The target is a DUF2624 family protein from Oceanobacillus.

Target sequence: MSVILKEIIKNKMKQLRKEELLYYSNQYGITLTETEAKHILKYIHENDFDIFSLQEIDKLHKKIAEITNHATANKAKNLFLQIITAYGLENYFQ

Starting nanobody, numbered sequentially along the chain: QVQLVESGGGLVQPGGSLRLSCAASGFTLRILDVNWYRQVPGQGLEWVTSISHDGSTNYADSVKGRFTVSRDNPKSTVSLQMNSLKPEDTGVYYCMAYFPFLSELPHWGQGTQVTVSS

In silico complex, binder last:
């Protein structure tokens, strides 16, 4: 069951489109420019990154801060943690 | 993991009112879209109402004007006020929640019984 959830979330990240990122980020109080969204997606899609790796999440957080700012990166990290808690996925992190 | 707990069900006479509550255990509902469904014995699961994370609401025609859904984000609860209840409203009421971009991964409550009978 939880393995299936992990795979669904991984696939959502791989298939994430610029329009979706802009829309959902705005809905959760995270404002991105089109250029910022494009750069974040390029990073996510060009790397075979594991969203459940603490090291890779830290790198993504730093990359988002570099592309945008620390406040925006912190909001994104907080949203991510809320999702992980909602689905009980804490035990999947390495 | 989010666990949703419904409460407020019971036995009520036709024309009466009940207020159902849906609360997240150990988690806030603030960023979730929430729906109410009901299961009538011998029939399928029927959608009743929805309330989005931004507060927008929608209702099934069968309950429009009688039911009101609301959310209290500080308390991490969603409420369903049910007025002018009819025997046809009898069933098990479930709350269901999901993140909008993860609508394929709903969380379901265990349900609360509503019985409308003389």
């Amino acid at each position: 069951m939880s393995v299936i959830l992990k795979e669904i979330i991984k696939n959502k990240m791989k298939q994430l489109r610029k329009e979706e990122l802009l829309y959902y980020s705005n809905q959760y109080g995270i404002t991105l420019t089109e250029t910022e969204a494009k750069h974040i997606l390029k990073y996510i899609h060009e790397n075979d990154f594991d969203i459940f790796s603490l090291q890779e999440i830290d790198k993504l957080h730093k990359k988002i801060a570099e592309i945008t700012n620390h406040a925006t990166a912190n909001k994104a990290k907080n949203l991510f943690l809320q999702i992980i808690t909602a689905y009980g996925l804490e035990n999947y992190f390495q | 993991q989010v666990q949703l707990v419904e409460s407020g069900g019971g036995l009520v006479q036709p024309g009466g009112s009940l207020r159902l509550s849906c609360a997240a255990s150990g988690f806030t509902l603030r960023i979730l879209d929430v729906n109410w469904y009901r299961q009538v014995p011998g029939q399928g699961l029927e959608w009743v109402t929805s309330i989005s994370h931004d507060g927008s609401t929608n209702y099934a025609d069968s309950v429009k004007g009688r039911f009101t859904v609301s959310r209290d984000n500080p308390k991490s609860t969603v409420s369903l006020q049910m007025n002018s209840l009819k025997p046809e409203d009898t069933g098990v009421y479930y709350c269901m929640a999901y993140f909008p971009f993860l609508s394929e991964l709903p969380h379901w409550g265990q349900g609360t019984q509503v019985t409308v009978s003389s």

Every structure and every effect on binding described here is computed rather than measured.

Q: Is the R30G/F99N candidate predicted to bind more tightly than the starting design, our first reference?

A: No, less tightly. The substitutions remove a positive charge from the binder's CDR1 loop and an aromatic ring from CDR3. Neither design can be placed reliably on the target, so contacts cannot explain the decline. The reference stays.

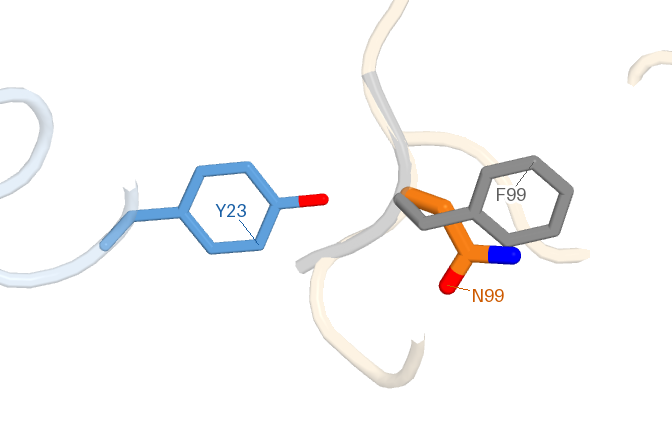
F99N near target Tyr23, with the old binder overlaid on the new pose, the old side chain gray, the new one orange and the target's residues blue. Here and below, any dashes link polar atoms that lie close in one sampled model; the text follows the consensus of the predictions, so the two can differ.

Q: Is F27Q/F101Y a stronger binder?

A: No, it is predicted to be weaker. Binder position 27 trades a ring for a polar amide, while the ring at 101 gains a hydroxyl. Again there is no dependable pose to interpret, and the pair is dropped.

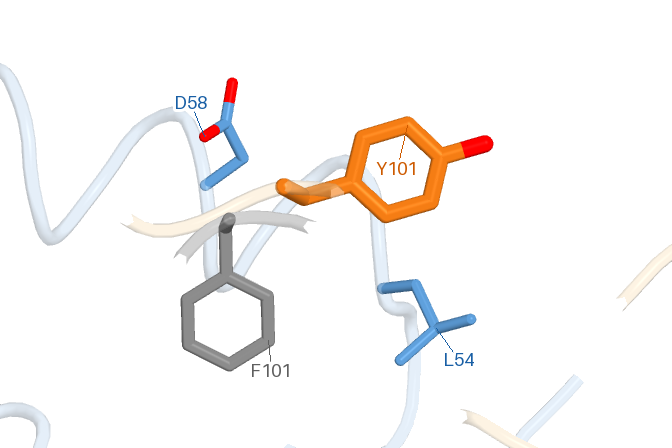
F101Y near target Leu54 and Asp58, with the old binder overlaid on the new pose.

Q: What does F99W do to the binder's affinity?

A: It raises the predicted affinity, and this candidate becomes the reference. A credible pose now emerges, with Trp99 in CDR3 resting against the target's Tyr24, Ile83 and Tyr87. The broad indole ring plausibly anchors the loop among these aromatic and hydrophobic helix residues.

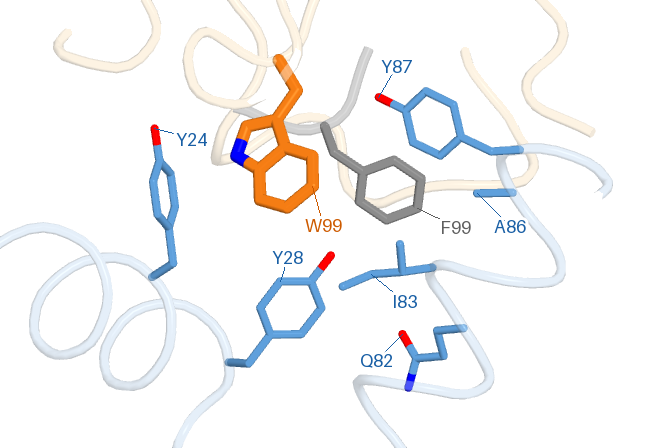
F99W among target Tyr24, Tyr28, Ile83 and Tyr87.

Q: How would you summarise the effect of H53F on binding?

A: Predicted binding is essentially unaltered. In CDR2, His53 touches and hydrogen-bonds to target Tyr23, whereas Phe53 lies against target Gln27 and Tyr28. The pose shifts: binder Ile31 gains a backbone hydrogen bond to target Tyr28, while binder Val2 loses one to target Ala86. Such exchanges may cancel out, and the reference keeps His53.

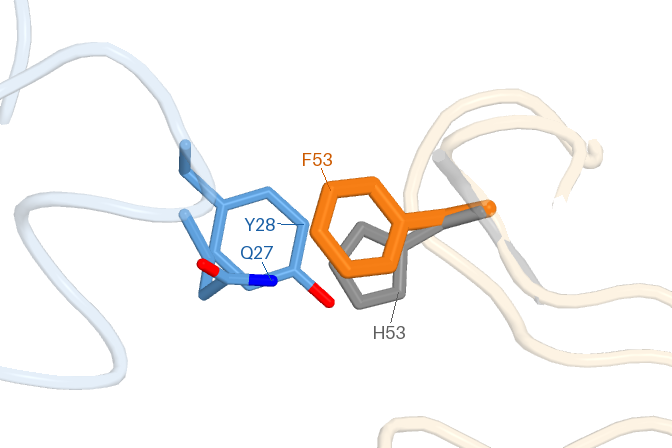
H53F beside target Gln27 and Tyr28.

Q: Say we put W99I into the binder. Gain, loss, or no real change?

A: A predicted loss, so Trp99 stays. Its ring meets target Tyr24, Ile83 and Tyr87, but with isoleucine the binder has no reliable placement. Hydrophobicity alone seems insufficient here, perhaps because a short, branched side chain cannot cover the same surface as a flat ring.

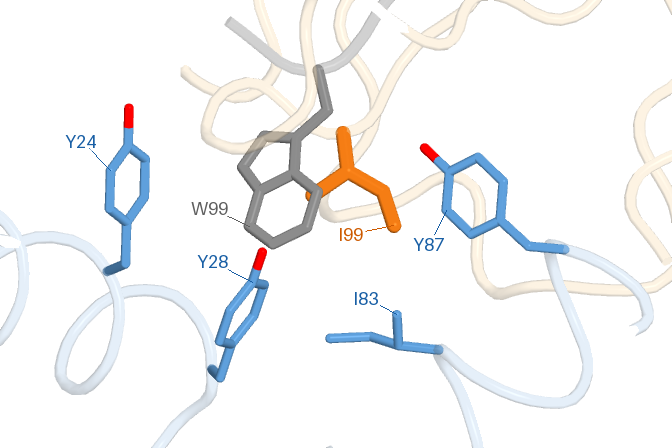
W99I among target Tyr24, Tyr28, Ile83 and Tyr87.

Q: Does W99R/H107M bind more tightly than the reference?

A: No, far less tightly in the prediction, and it is set aside. Both original CDR3 rings contact target Tyr87, and without them the pose becomes uncertain. Burying a charged arginine in that hydrophobic patch would probably be costly, though its effect cannot be separated from the methionine's.

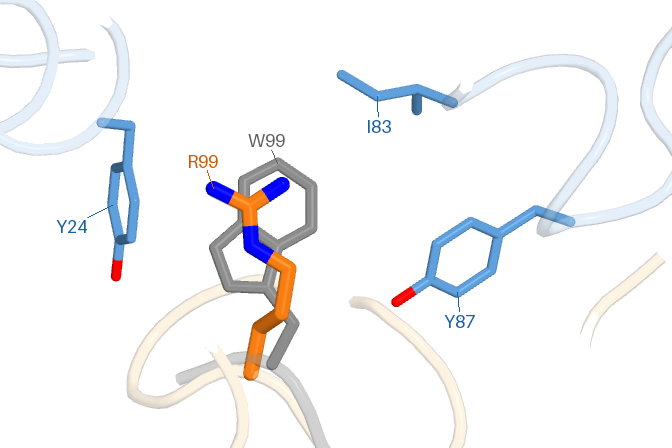
W99R near target Tyr24, Ile83 and Tyr87, with the candidate overlaid on the earlier pose.

Q: Is G26Y/I31A/P100L/F101I a stronger binder?

A: No, it is predicted to be much weaker. In the reference, binder Ile31 meets target Tyr24, Gln27 and Tyr28, and binder Phe101 meets target Lys12, Leu16 and Tyr24. Both side chains shrink here. The binder's Gly26 and Pro100 only graze the target, but glycine and proline often shape loops. No convincing pose remains, and all four substitutions are dropped.

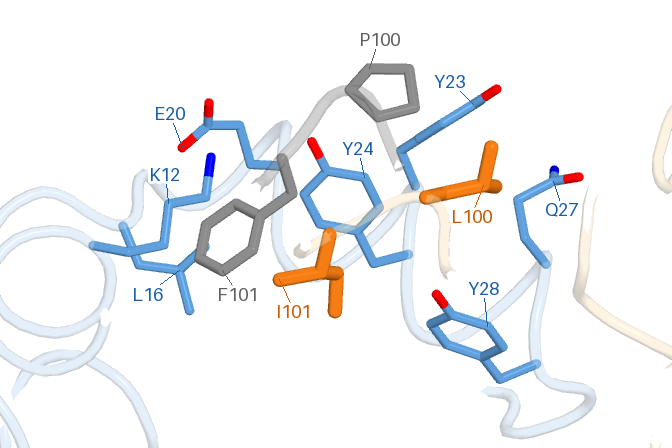
F101I and P100L near target Lys12, Leu16, Tyr24 and Tyr28.

Q: What does F27I/R30N/W99I/E104W do to affinity?

A: It sharply lowers the computed affinity, so the reference stands. The candidate, which cannot be placed reliably, repeats the unfavorable W99I. It also replaces binder Phe27, which contacts target Ile83 and Ala86, the peripheral Arg30, and Glu104, which forms a salt bridge with target Lys12. Several of these changes could contribute.

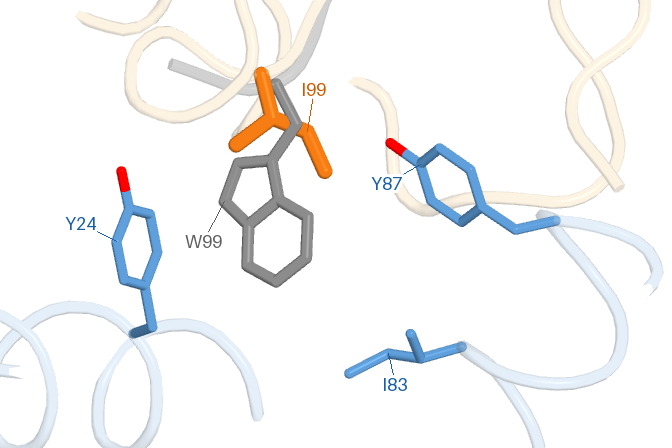
W99I near target Tyr24, Ile83 and Tyr87, with the candidate overlaid on the earlier pose.

Q: In brief, what is the consequence of F101P for binding?

A: Enhanced predicted binding, making this the new reference. Binder Phe101 leans on target Lys12, Leu16 and Tyr24. Proline keeps the Tyr24 contact, and its backbone hydrogen-bonds to Lys12.

The pose also moves. Binder Ile31 gains a backbone hydrogen bond to target Tyr28 and contact with Leu79, while binder Val2 leaves target Ala86. Proline may restrain CDR3 in a useful shape, so the benefit could come from the wider rearrangement.

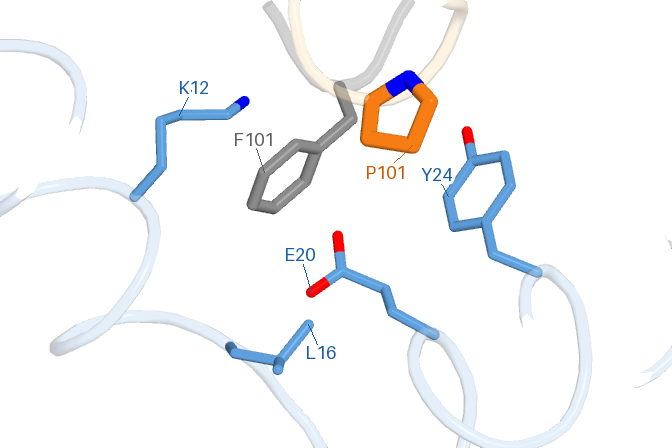
F101P beside target Lys12, Leu16, Glu20 and Tyr24.

Q: Suppose the binder carries L32S. Gain, loss, or no real change?

A: A large predicted loss, and Leu32 is retained. This CDR1 leucine sits against target Ala86, whereas the serine candidate has no trustworthy pose. A small polar side chain probably covers alanine's methyl group poorly. That contact seems modest for so large an effect, so leucine may also support the binder's own loops.

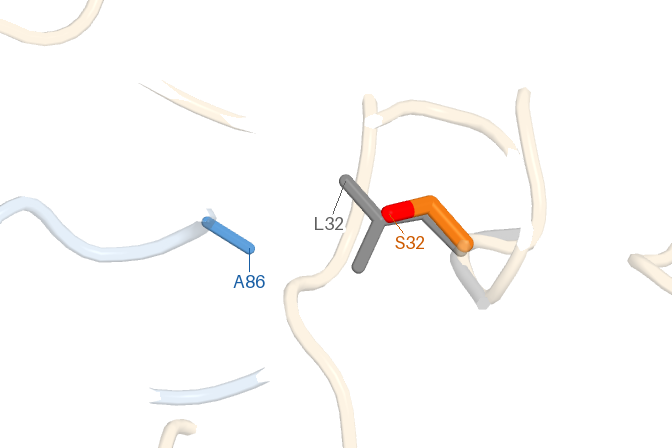
L32S near target Ala86, with the candidate overlaid on the earlier pose.

Q: Does R30A/E104K hold the target more tightly than the reference does?

A: No, it is modelled to bind far less tightly and is discarded. Binder Arg30 only brushes target Gln82, but binder Glu104 pairs with target Lys12. Reversing that charge would replace attraction with repulsion, a plausible reason why no clear pose survives, although E104K is not tested alone.

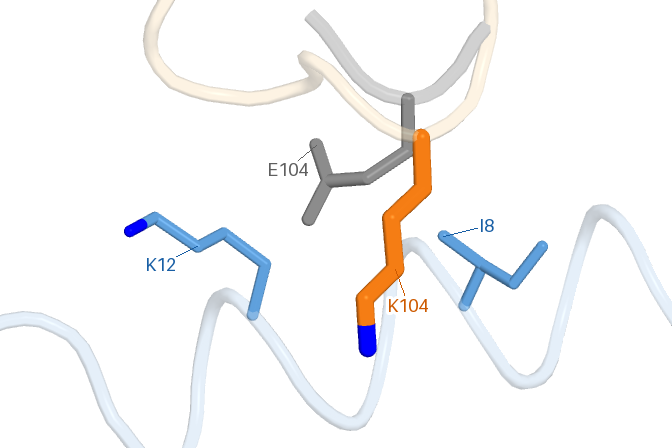
E104K near target Ile8 and Lys12.

Q: Is H53F/W99F a stronger binder?

A: Yes, it is predicted to be stronger, and both substitutions enter the reference. Binder position 53 gives up a hydrogen bond to the backbone of target Gln27 and now rests against both Gln27 and Tyr28. Binder Phe99 loses tryptophan's hydrogen bond to target Tyr28, but keeps the packing against Tyr28, Ile83 and Tyr87 and adds Leu79.

Recall that H53F alone makes little difference earlier, and that the starting design has Phe99 without a reliable pose. Which ring fits best apparently depends on the surroundings, perhaps including the shift that accompanies Pro101.

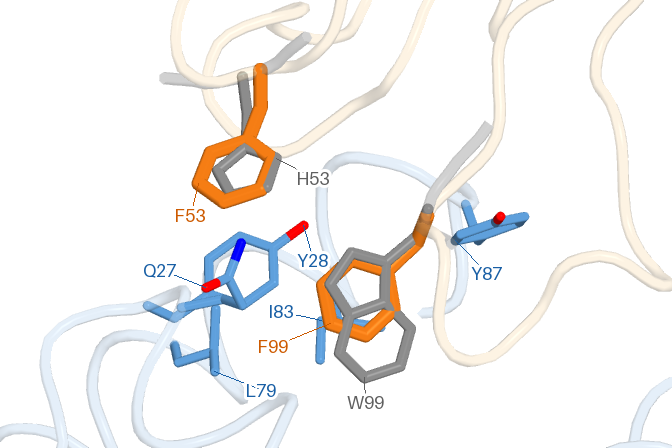
W99F and H53F with target Gln27, Tyr28, Leu79, Ile83 and Tyr87.

Q: How does F27R/H107L affect affinity?

A: It raises the predicted affinity, and the pair is carried forward. Binder Phe27 touches target Ala86, whereas Arg27 forms a salt bridge with target Glu90 and a hydrogen bond to the backbone of Thr85. Binder Leu107 keeps histidine's contact with target Tyr87 but loses its hydrogen bond to the Ala86 backbone. Arginine's reach and charge seem well suited to this acidic spot, though either substitution may contribute.

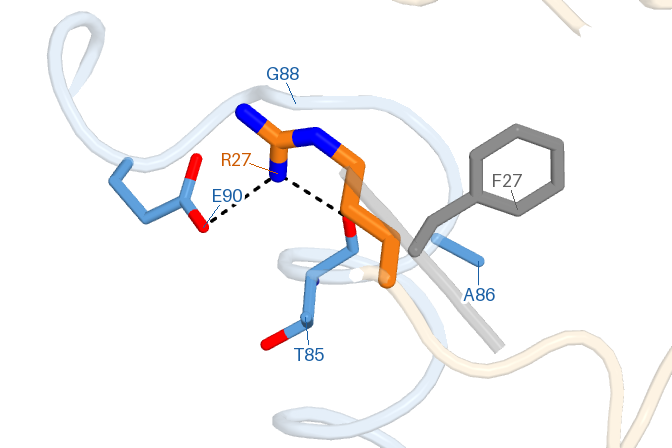
F27R beside target Thr85, Ala86, Gly88 and Glu90.

Q: How would you sum up binding for R27K/L32F?

A: Predicted binding is reduced, so the reference is unchanged. Binder Lys27 preserves the salt bridge with target Glu90, but touches Thr85 without the hydrogen bond. Binder Phe32 reaches target Tyr87 as well as Ala86, while its neighbor Ile31 exchanges target Leu79 for Ala86. The missing bond, the bulkier ring or both could be responsible.

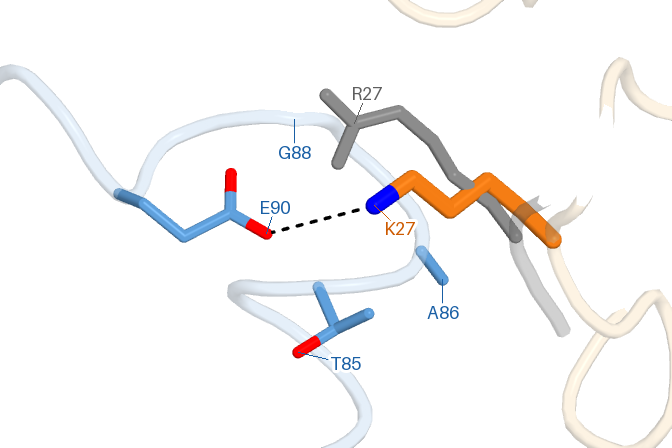
R27K beside target Thr85, Ala86, Gly88 and Glu90.

Q: Say we introduce L105I. Gain, loss, or no real change?

A: No real change is predicted, and the reference keeps Leu105. Both isomers at this CDR3 position contact target Leu5, Ile8 and Tyr87 and make a backbone hydrogen bond to Tyr87. Isoleucine also reaches target Ile9, which shows that an added contact need not bring a benefit.

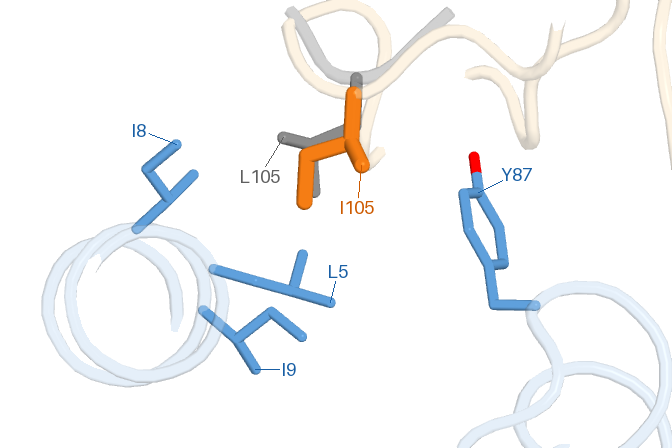
L105I among target Leu5, Ile8, Ile9 and Tyr87.

Q: Does R30S/P101Y/L105I/P106K bind more tightly than the reference?

A: Yes, more tightly by prediction, and all four substitutions are kept. Binder Tyr101 retains proline's backbone hydrogen bond to target Lys12 and its contact with Tyr24. It adds hydrogen bonds to the backbones of target Lys12 and Leu16, and nestles against both residues and Glu20. Binder Ile105 again reaches target Ile9. Binder Ser30, like arginine before it, just skims target Gln82, and position 106 makes no lasting contact in either form.

Tyr101 is a tempting explanation, but it is never isolated, and it also appears in the unfavorable F27Q/F101Y candidate. Any benefit may depend on the rest of the interface.

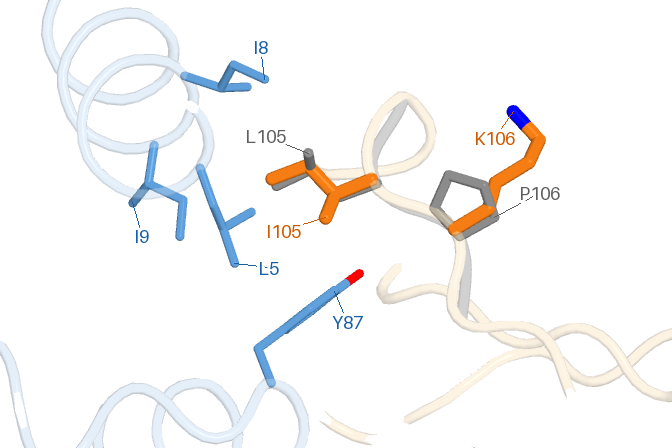
L105I and P106K with target Leu5, Ile8, Ile9 and Tyr87.

Q: Is T28Y/L107Y a stronger binder?

A: No, it is predicted to be far weaker and is not kept. Binder Thr28 hardly reaches target Ala86, while its tyrosine replacement lies against Thr85 and Ala86. Binder position 107 still contacts target Tyr87. Elsewhere, binder Arg27 loses both its salt bridge with target Glu90 and its hydrogen bond to Thr85. The added bulk may displace the arginine, at a cost that new contacts, including a backbone hydrogen bond between binder Val2 and target Ala86, do not repay.

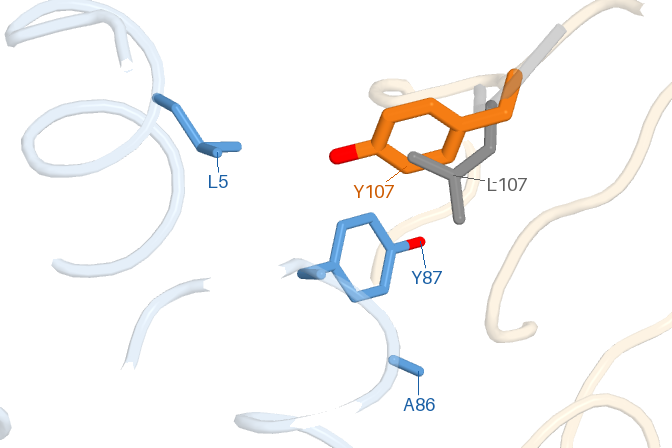
L107Y near target Leu5, Ala86 and Tyr87.

The best design overall is the R30S/P101Y/L105I/P106K candidate. Relative to the start it carries F27R/R30S/H53F/F101Y/L105I/P106K/H107L, with position 99 back at phenylalanine. It is predicted to bind far better than the starting nanobody, through a confidently modelled interface.

Final sequence: QVQLVESGGGLVQPGGSLRLSCAASGRTLSILDVNWYRQVPGQGLEWVTSISFDGSTNYADSVKGRFTVSRDNPKSTVSLQMNSLKPEDTGVYYCMAYFPYLSEIKLWGQGTQVTVSS

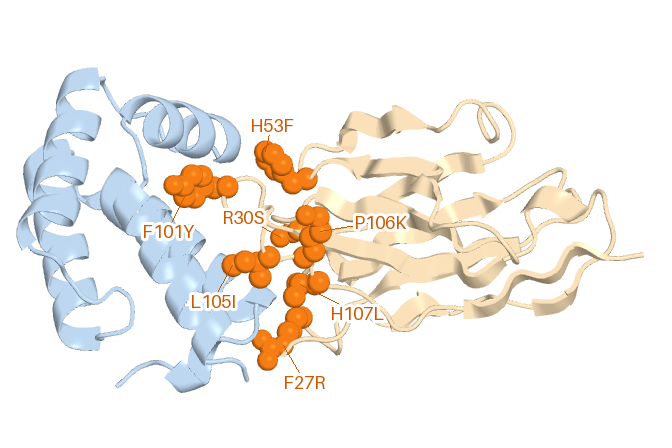
The whole final complex, with the target pale blue, the binder pale orange and side chains that differ from the start as orange spheres.

For this target, the predictions favor a binder that covers the hydrophobic helix surface around target Tyr28, Ile83 and Tyr87. That calls for an aromatic ring at binder position 99, phenylalanine in the final setting, supported by aliphatic Ile31 and Leu32 and by Phe53. Leucine or isoleucine at 105 suits target Leu5 and Ile8, while binder Val2, Leu102 and Leu107 help surround target Tyr87.

Around this packing, the predictions favor complementary charges: binder Arg27 for target Glu90, and binder Glu104 for target Lys12. Tyrosine at binder position 101 supplies both a ring and hydrogen bonds to the target backbone.

They disfavor isoleucine at 99 and serine at 32. On the less direct evidence of combined substitutions, they also argue against polar or charged residues at 99, reversing the charge at 104, and placing bulky rings at binder positions 28 and 107 together.